The target is an HpcH/HpaI aldolase/citrate lyase domain-containing protein from Zoopagomycota.

Target sequence: MADKRVDALLFAAEDYCADTGITRTQSRRELYYARSVVCTTAHALKLQAIDMVTMDFRNMDVLREESIEGAEMGFTGKQAIHPAQISVVQELFSPSDEITLRAWRIVQGYKKHYKLGKGAFDLDGKAIDMPVVKWAYRVLCRAELAGIDADAKFGSLNQGQ

Starting minibinder: MKKPEKTRNIMVAMPSLPFKDGIIEFFGNAPDGKELAIRVKLKKHSKSKVKVGDYDVEVEAEAKKDDKGNPYATFTIKLYK

Here is the predicted structure of the unmutated complex.
Amino acid sequence: MADKRVDALLFAAEDYCADTGITRTQSRRELYYARSVVCTTAHALKLQAIDMVTMDFRNMDVLREESIEGAEMGFTGKQAIHPAQISVVQELFSPSDEITLRAWRIVQGYKKHYKLGKGAFDLDGKAIDMPVVKWAYRVLCRAELAGIDADAKFGSLNQGQ
Amino acid sequence: MKKPEKTRNIMVAMPSLPFKDGIIEFFGNAPDGKELAIRVKLKKHSKSKVKVGDYDVEVEAEAKKDDKGNPYATFTIKLYK
Repeated sequence: MADKRVDALLFAAEDYCADTGITRTQSRRELYYARSVVCTTAHALKLQAIDMVTMDFRNMDVLREESIEGAEMGFTGKQAIHPAQISVVQELFSPSDEITLRAWRIVQGYKKHYKLGKGAFDLDGKAIDMPVVKWAYRVLCRAELAGIDADAKFGSLNQGQ
Repeated sequence: MKKPEKTRNIMVAMPSLPFKDGIIEFFGNAPDGKELAIRVKLKKHSKSKVKVGDYDVEVEAEAKKDDKGNPYATFTIKLYK
């Protein structure tokens, strides 16, 4: 069991490159393996993963591109070099309303069908099984930590049947 | 008065940044190439000193918000040999 109280792992790209002799490029291909190891390790230990800094701090397009990629890889936050980058990182590493709603609906459906002893159920024509339910719970956990109250935001959808 | 061999200034932003006691582990390399893992308690403001390998490490951490209320943290990490 990993030592308790660790909440996040951070990828130190500059230290990694200095140790390995790797030269950073705009494609970021040289860093995908290391970044993926950080993400995989963090998720296996139920930790958050913090991505590398965007070197070109004056180019918000680069910051957005790197942040979208990092979020898709499984990072949950990012290093910043300037306060102006904070709001962009906050936006792009938060679970979106679309993803949060999908996760919320999956969990609601699971709770209904769990009481019936079913291992799988249908949602919008798609079979939902335990791996998808686990994914949804992880999304909702992250949303809660980010200050999103999914029940408050989406709970009226159940009221309408 | 000793000067640090390396100083790192890091900002970290994440939507779920804990404002209560939490620990962030910095995983990286010392100037000599050896691996360092530094665990830092995230509080409103904290200073800590630890010995990691041959280094005495000072870490100052501060939880902050930007002008829109978005949370972030700053860390100053100094390594002395």

All structures and effects described here are computed predictions, and none has been measured in the laboratory.

## Variant 1: I10V+G22V

This variant is predicted to bind more tightly than the starting design. In the binder's first strand, Val10 keeps the contact that Ile10 makes with target Gln79. In its second strand, Val22 rests against target Asp7, which glycine hardly reaches. Binder Leu17, Pro18 and Ile24 also gain contacts with target Asp7, Leu145 and Ile50, respectively. Valine suits strands much better than glycine, which may help, but neither mutation can be credited alone. This variant becomes the parent sequence.

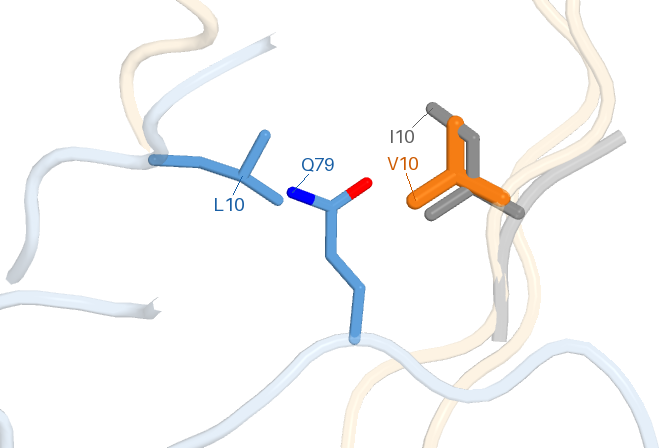
I10V near target Leu10 and Gln79, with the old side chain in gray, the new one in orange and target residues in blue. These views use one predicted model apiece and draw its polar contacts as dashes; the text follows the consensus of the predictions, so the two can differ.

## Variant 2: M11Q+D21E

The modelled interaction gets far weaker, and no reliable pose emerges. In the parent, binder Met11 forms a backbone hydrogen bond with target Ala80 and lies against Ala80, His82, Pro83 and Ile86, while binder Asp21 only grazes target Asp7. A polar amide on that largely nonpolar patch is the likelier problem, although the two mutations are not separated. Both are dropped.

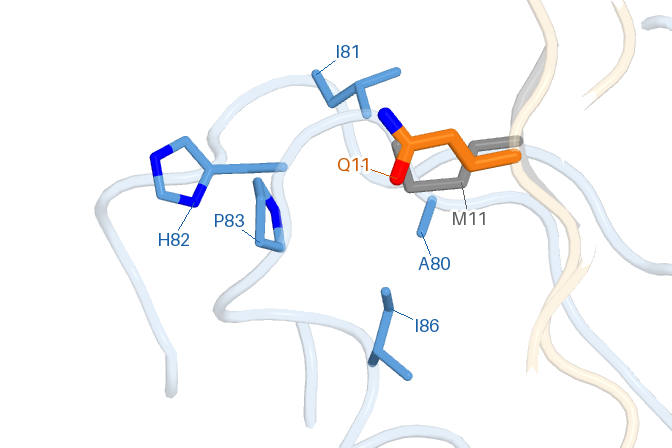
M11Q beside target Ala80, Ile81, His82, Pro83 and Ile86.

## Variant 3: N29D

N29D is predicted to diminish binding. Asn29, in the binder's second strand, lies against target Asp19; aspartate loses that contact and just brushes target Asp15. Repulsion from these acidic helix residues is a plausible cause. Binder Ser16 also loses its hydrogen bond to target Gln48, and binder Leu17 and Val22 leave target Asp7. Asn29 stays.

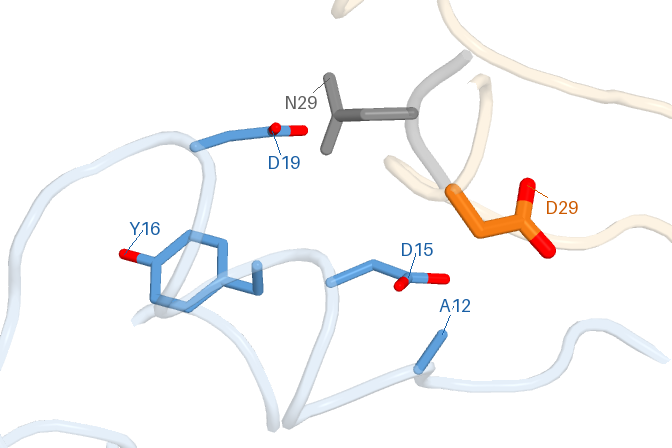
N29D with target Ala12, Asp15, Tyr16 and Asp19.

## Variant 4: A13H

With A13H, predicted binding is much weaker and the binder cannot be placed with confidence. Ala13, in its first strand, makes a backbone hydrogen bond with target Lys78 and points toward target Ile86 and Val89. Histidine's rigid, polar ring probably fits poorly against these aliphatic side chains. The parent is unchanged.

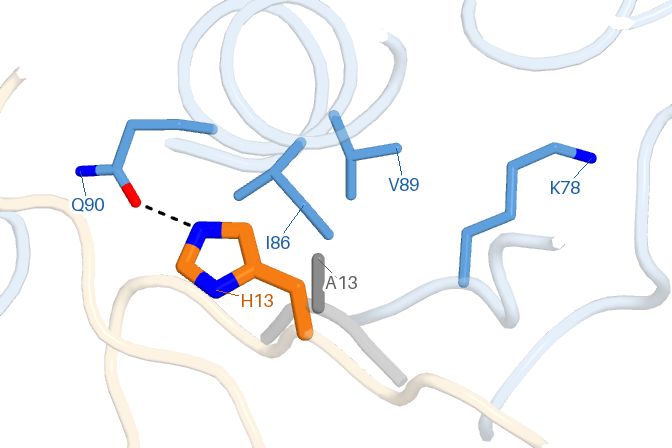
A13H among target Lys78, Ile86, Val89 and Gln90.

## Variant 5: M14A+V22G

Predicted binding stays about the same. Binder loop residue Met14 spreads over target Ala8, Gln48, Ile50, Thr76 and Gly77, a surface that alanine scarcely reaches, and restoring Gly22 gives up the packing on target Asp7. A few other contacts disappear, while binder Leu17 gains one with target Gln48. Visible contacts, it seems, need not contribute much. Neither mutation is kept.

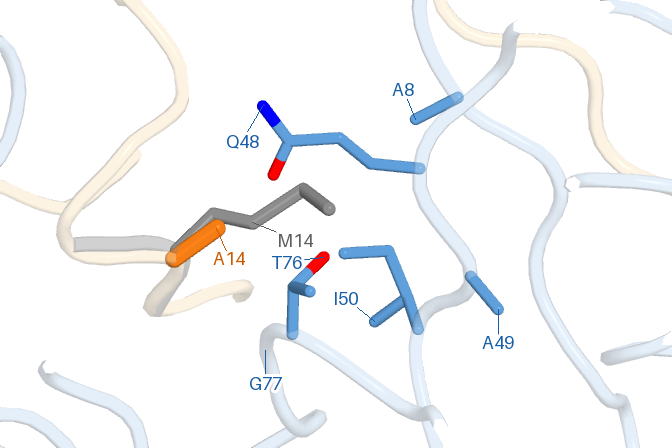
M14A with target Ala8, Gln48, Ile50, Thr76 and Gly77.

## Variant 6: P18A

P18A leaves the modelled interaction essentially unchanged. Pro18, in a binder loop, leans on target Leu145, whereas alanine has no lasting contact. Nearby, binder Ser16 changes how it hydrogen-bonds to target Gln48, and binder Met14 loses some packing. The proline's contact appears dispensable, but with nothing gained, the parent retains it.

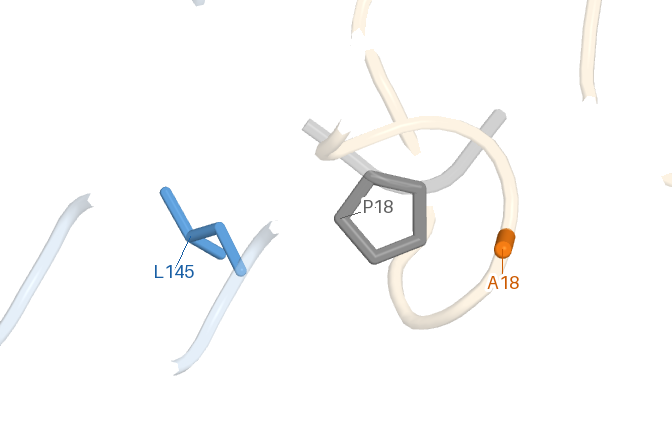
P18A next to target Leu145.

## Variant 7: F27L

F27L is predicted to boost binding. Both residues hold the binder's second strand to target Leu10 and Ala12 through backbone hydrogen bonds, but leucine also packs against target Leu9. Its smaller, branched side chain may settle where a flat ring cannot. Binder Asn29 gains a hydrogen bond involving the backbone with target Asp15, and binder Met11 exchanges target Ile86 for Ile81. Leu27 joins the parent sequence.

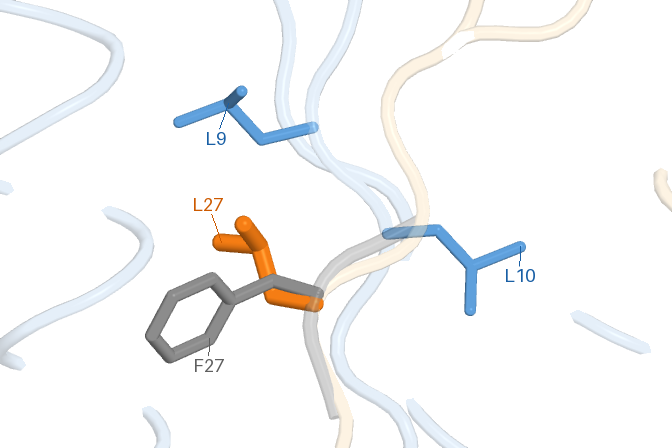
F27L alongside target Leu9 and Leu10.

## Variant 8: E25F

This mutation sharply weakens the modelled interaction, leaving no dependable pose. Binder Glu25 sits within the same paired strand, hydrogen-bonding through its backbone to target Ala8 and Leu10 while its side chain lies on target Leu9. A bulky aromatic ring may crowd this spot and disturb the pairing, though without a pose that remains a guess. E25F is discarded.

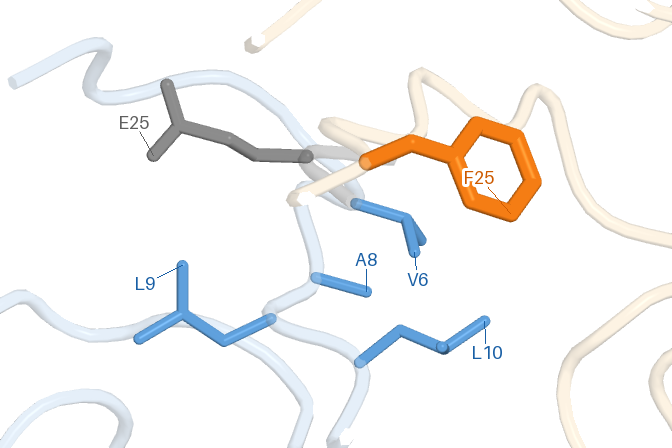
E25F near target Val6, Ala8, Leu9 and Leu10.

## Variant 9: K68Y

The variant is predicted to bind about as tightly as its parent. Lys68, in a binder loop, only skims target Ser87, and tyrosine finds no stable partner. Binder Met14 picks up target Thr76, to no evident effect. Position 68 probably lies too far toward the rim to matter, and lysine remains.

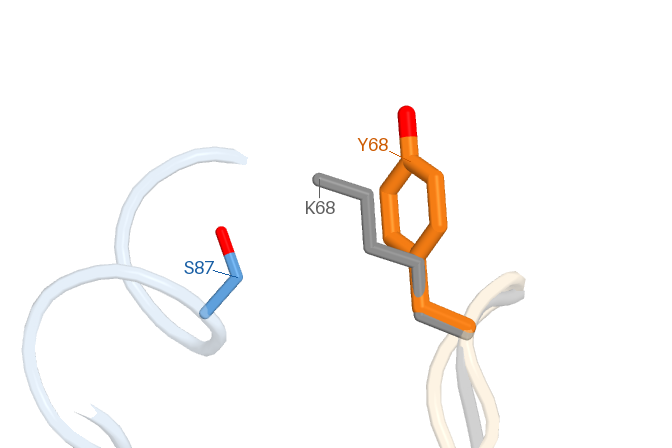
K68Y near target Ser87.

## Variant 10: A13I

The modelled interaction gets stronger. Binder Ile13 preserves alanine's backbone hydrogen bond with target Lys78 and its packing on target Ile86 and Val89, and extends to Gln90 on the same helix. There is evidently room for more than a methyl group, so histidine's difficulty was probably its shape or polarity. Isoleucine is both nonpolar and well suited to a strand, and it is carried forward.

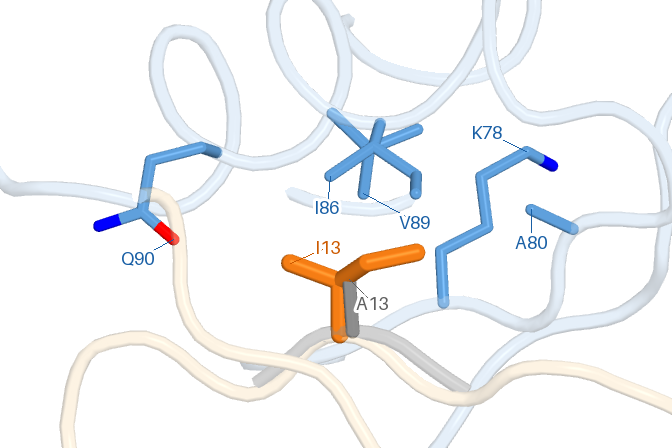
A13I with target Lys78, Ala80, Ile86, Val89 and Gln90.

## Variant 11: I23T

With I23T, the binder is predicted to bind more tightly. Ile23, in its second strand, packs on target Arg5 and Val6 and forms backbone hydrogen bonds with target Asp7 and Ala8. Threonine keeps all of these and adds a hydrogen bond to the backbone of target Arg5. It probably succeeds by retaining isoleucine's beta-branched shape while placing a hydroxyl beside a ready partner. The parent sequence now includes Thr23.

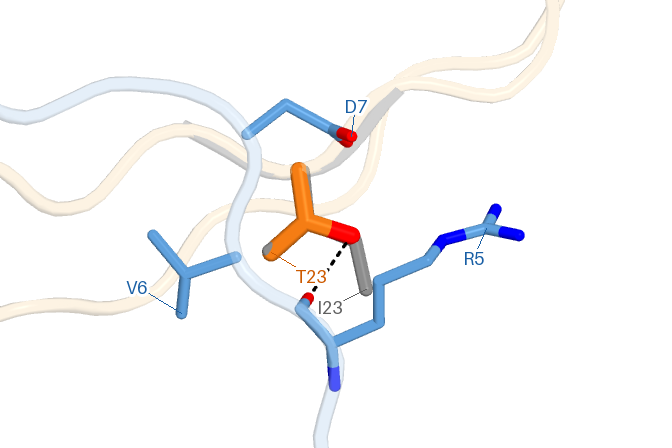
I23T beside target Arg5, Val6 and Asp7.

## Variant 12: M14A

On its own, M14A makes little difference to predicted binding. The methionine's packing on target Ala8, Gln48 and Ile50 gives way to glancing contacts with target Gln48, Thr76 and Gly77, and binder Leu17 loses target Asp7. As variant 5 suggested, this loop position does not seem to need a long side chain. The parent keeps Met14.

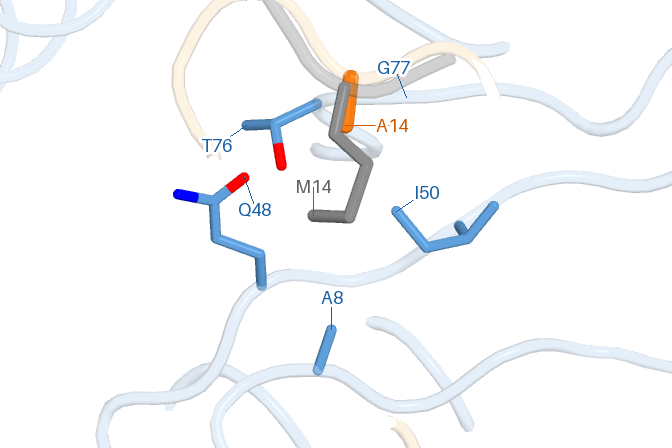
M14A near target Ala8, Gln48, Ile50, Thr76 and Gly77.

## Variant 13: L27F

Restoring phenylalanine is predicted to diminish binding. Binder Leu27 by now touches target Val38 as well as Leu9. The ring loses both contacts and the backbone hydrogen bond with target Ala12, and binder Ile24 comes away from target Leu10. This mirrors variant 7 and supports a preference for leucine's shape over sheer hydrophobic bulk. Leu27 stays.

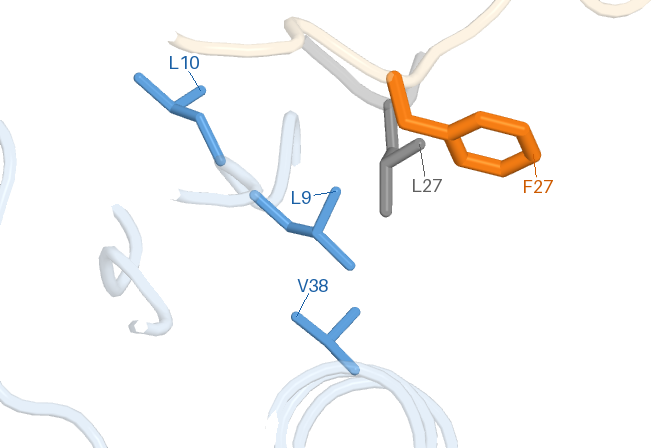
L27F with target Leu9, Leu10 and Val38.

## Variant 14: I13Q

The I13Q variant is predicted to bind far more weakly. Glutamine keeps the backbone bond to target Lys78, still touches target Ile86 and Val89, and even adds a hydrogen bond to the Ile86 backbone. It loses target Gln90, however, while binder Pro15 and Ile24 lose target Ala146 and Leu10, respectively. The new bond probably cannot repay the cost of burying an amide against nonpolar side chains. Ile13 is retained.

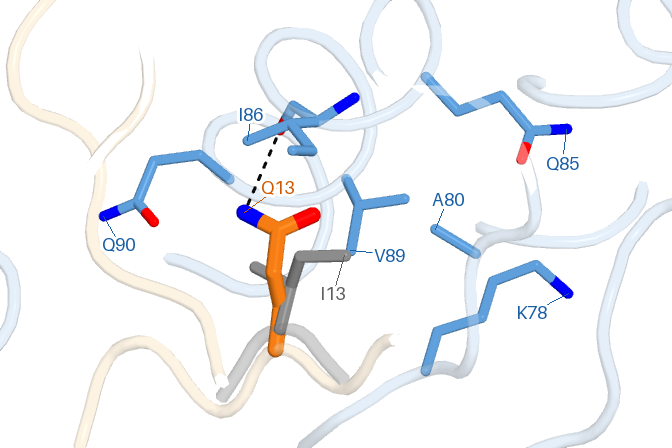
I13Q among target Lys78, Ile86, Val89 and Gln90.

## Variant 15: R39L

Here the modelled interaction gets much weaker. Arg39, in the binder's third strand, lies against target Val6, whereas leucine contacts target Leu9. Farther away, binder Val10 loses target Gln79, Met14 loses target Ala8, and Ser16 loses its hydrogen bond to target Gln48. These scattered losses suggest a shifted fit, but the local exchange does not explain so large an effect. The mutation is dropped.

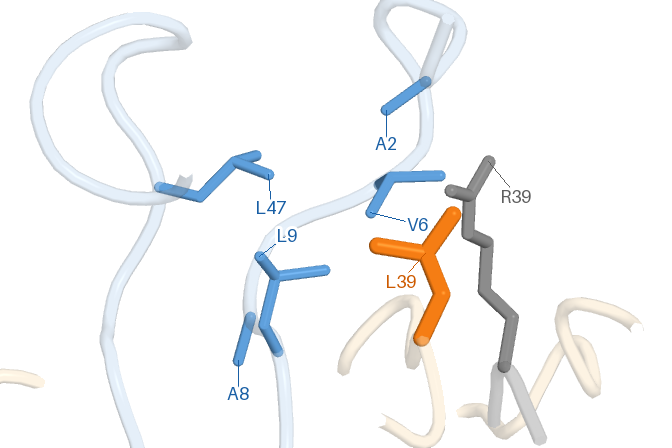
R39L near target Val6, Ala8 and Leu9, with the old binder overlaid on the new pose.

## Variant 16: Y72F

Predicted binding holds steady. In the binder's sixth strand, tyrosine and phenylalanine both rest on target Ile86, which suggests that the hydroxyl adds little to the ring's contact. The parent keeps Tyr72.

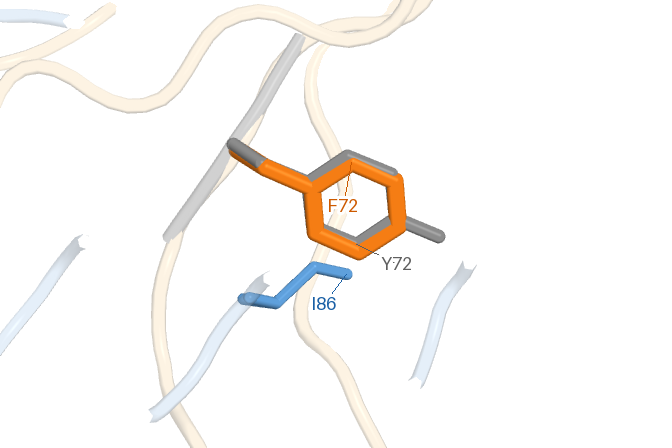
Y72F against target Ile86.

## Variant 17: E25L

E25L has no appreciable effect on the modelled interaction. Like glutamate, leucine pairs through its backbone with target Ala8 and Leu10 and packs on target Leu9. Binder Arg39 moves from target Val6 toward Lys4 and the Arg5 backbone. The negative charge thus appears unnecessary, pointing to size or shape as phenylalanine's problem in variant 8. Glu25 remains.

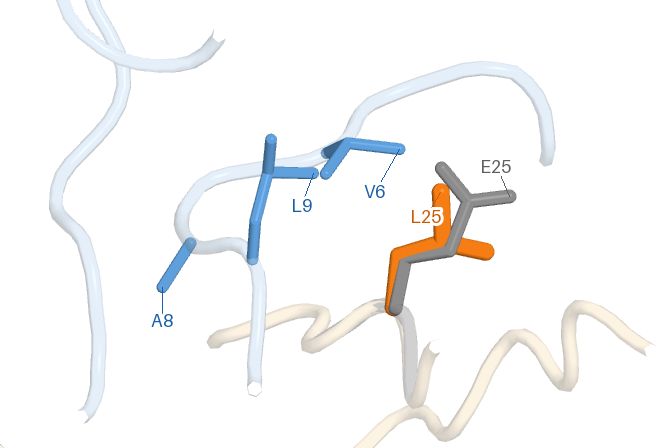
E25L beside target Val6, Ala8 and Leu9.

## Variant 18: D66K

D66K is predicted to diminish binding greatly. Asp66, in the binder's fifth strand, touches target Ile86, while lysine makes no persistent contact. Binder Met11 and Asp67 meet Ile86 instead, and binder Val10, Met14 and Leu17 lose target Gln79, Ala8 and Asp7, respectively. No salt bridge to the target is broken, so the contacts give no clear reason for the size of the loss. Asp66 stays.

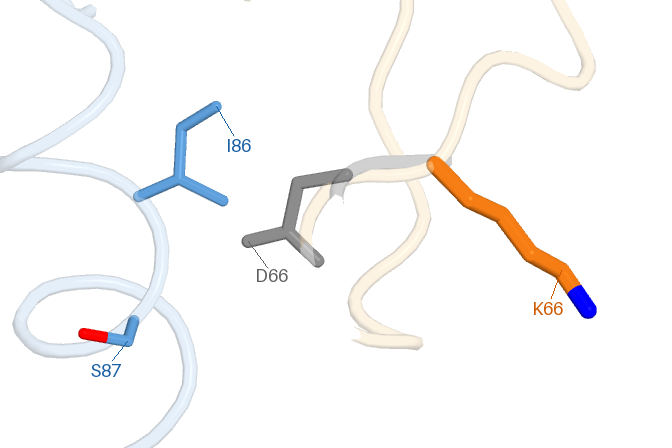
D66K near target Ile86 and Ser87.

## The resulting design

The best design is variant 11, which carries I10V+A13I+G22V+I23T+F27L. It is predicted to bind far more tightly than the starting minibinder, with a confidently modelled interface.

Final sequence: MKKPEKTRNVMVIMPSLPFKDVTIEFLGNAPDGKELAIRVKLKKHSKSKVKVGDYDVEVEAEAKKDDKGNPYATFTIKLYK

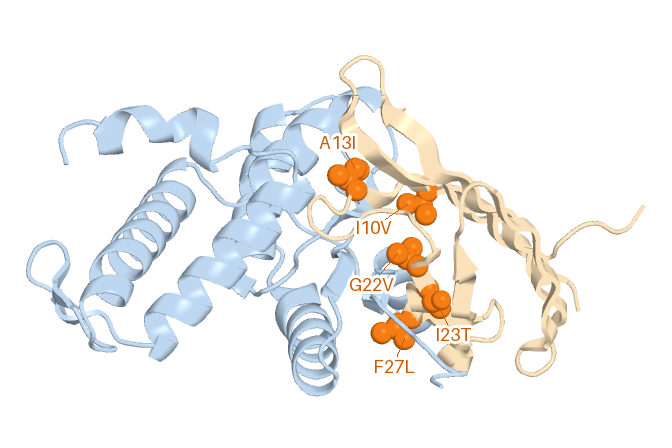
The final complex, with the target in pale blue, the binder in pale orange and side chains that differ from the start as orange spheres.

## What the predictions favor

The models favor a binder that pairs backbone to backbone with the target along two strands: binder residues 11 and 13 with target Ala80 and Lys78, and binder residues 23, 25 and 27 with the target stretch from Asp7 to Ala12.

Along these strands, the preferred side chains are isoleucine at 13 against target Ile86, Val89 and Gln90, leucine at 27 against target Leu9 and Val38, and threonine at 23 beside the target Arg5 backbone. Position 25 accepts glutamate or leucine, and position 11 probably needs to stay nonpolar. Val10 and Val22 are supported only as a pair. Binder Lys6 and Arg8 form salt bridges with target Asp15, but their contribution is untested.

The predictions argue against histidine or glutamine at binder position 13, phenylalanine at 25 or 27, and aspartate at 29 near target Asp15 and Asp19. Arg39 and Asp66 are best kept, although the reasons are unclear, while positions 14, 18, 68 and 72 tolerate the substitutions tried.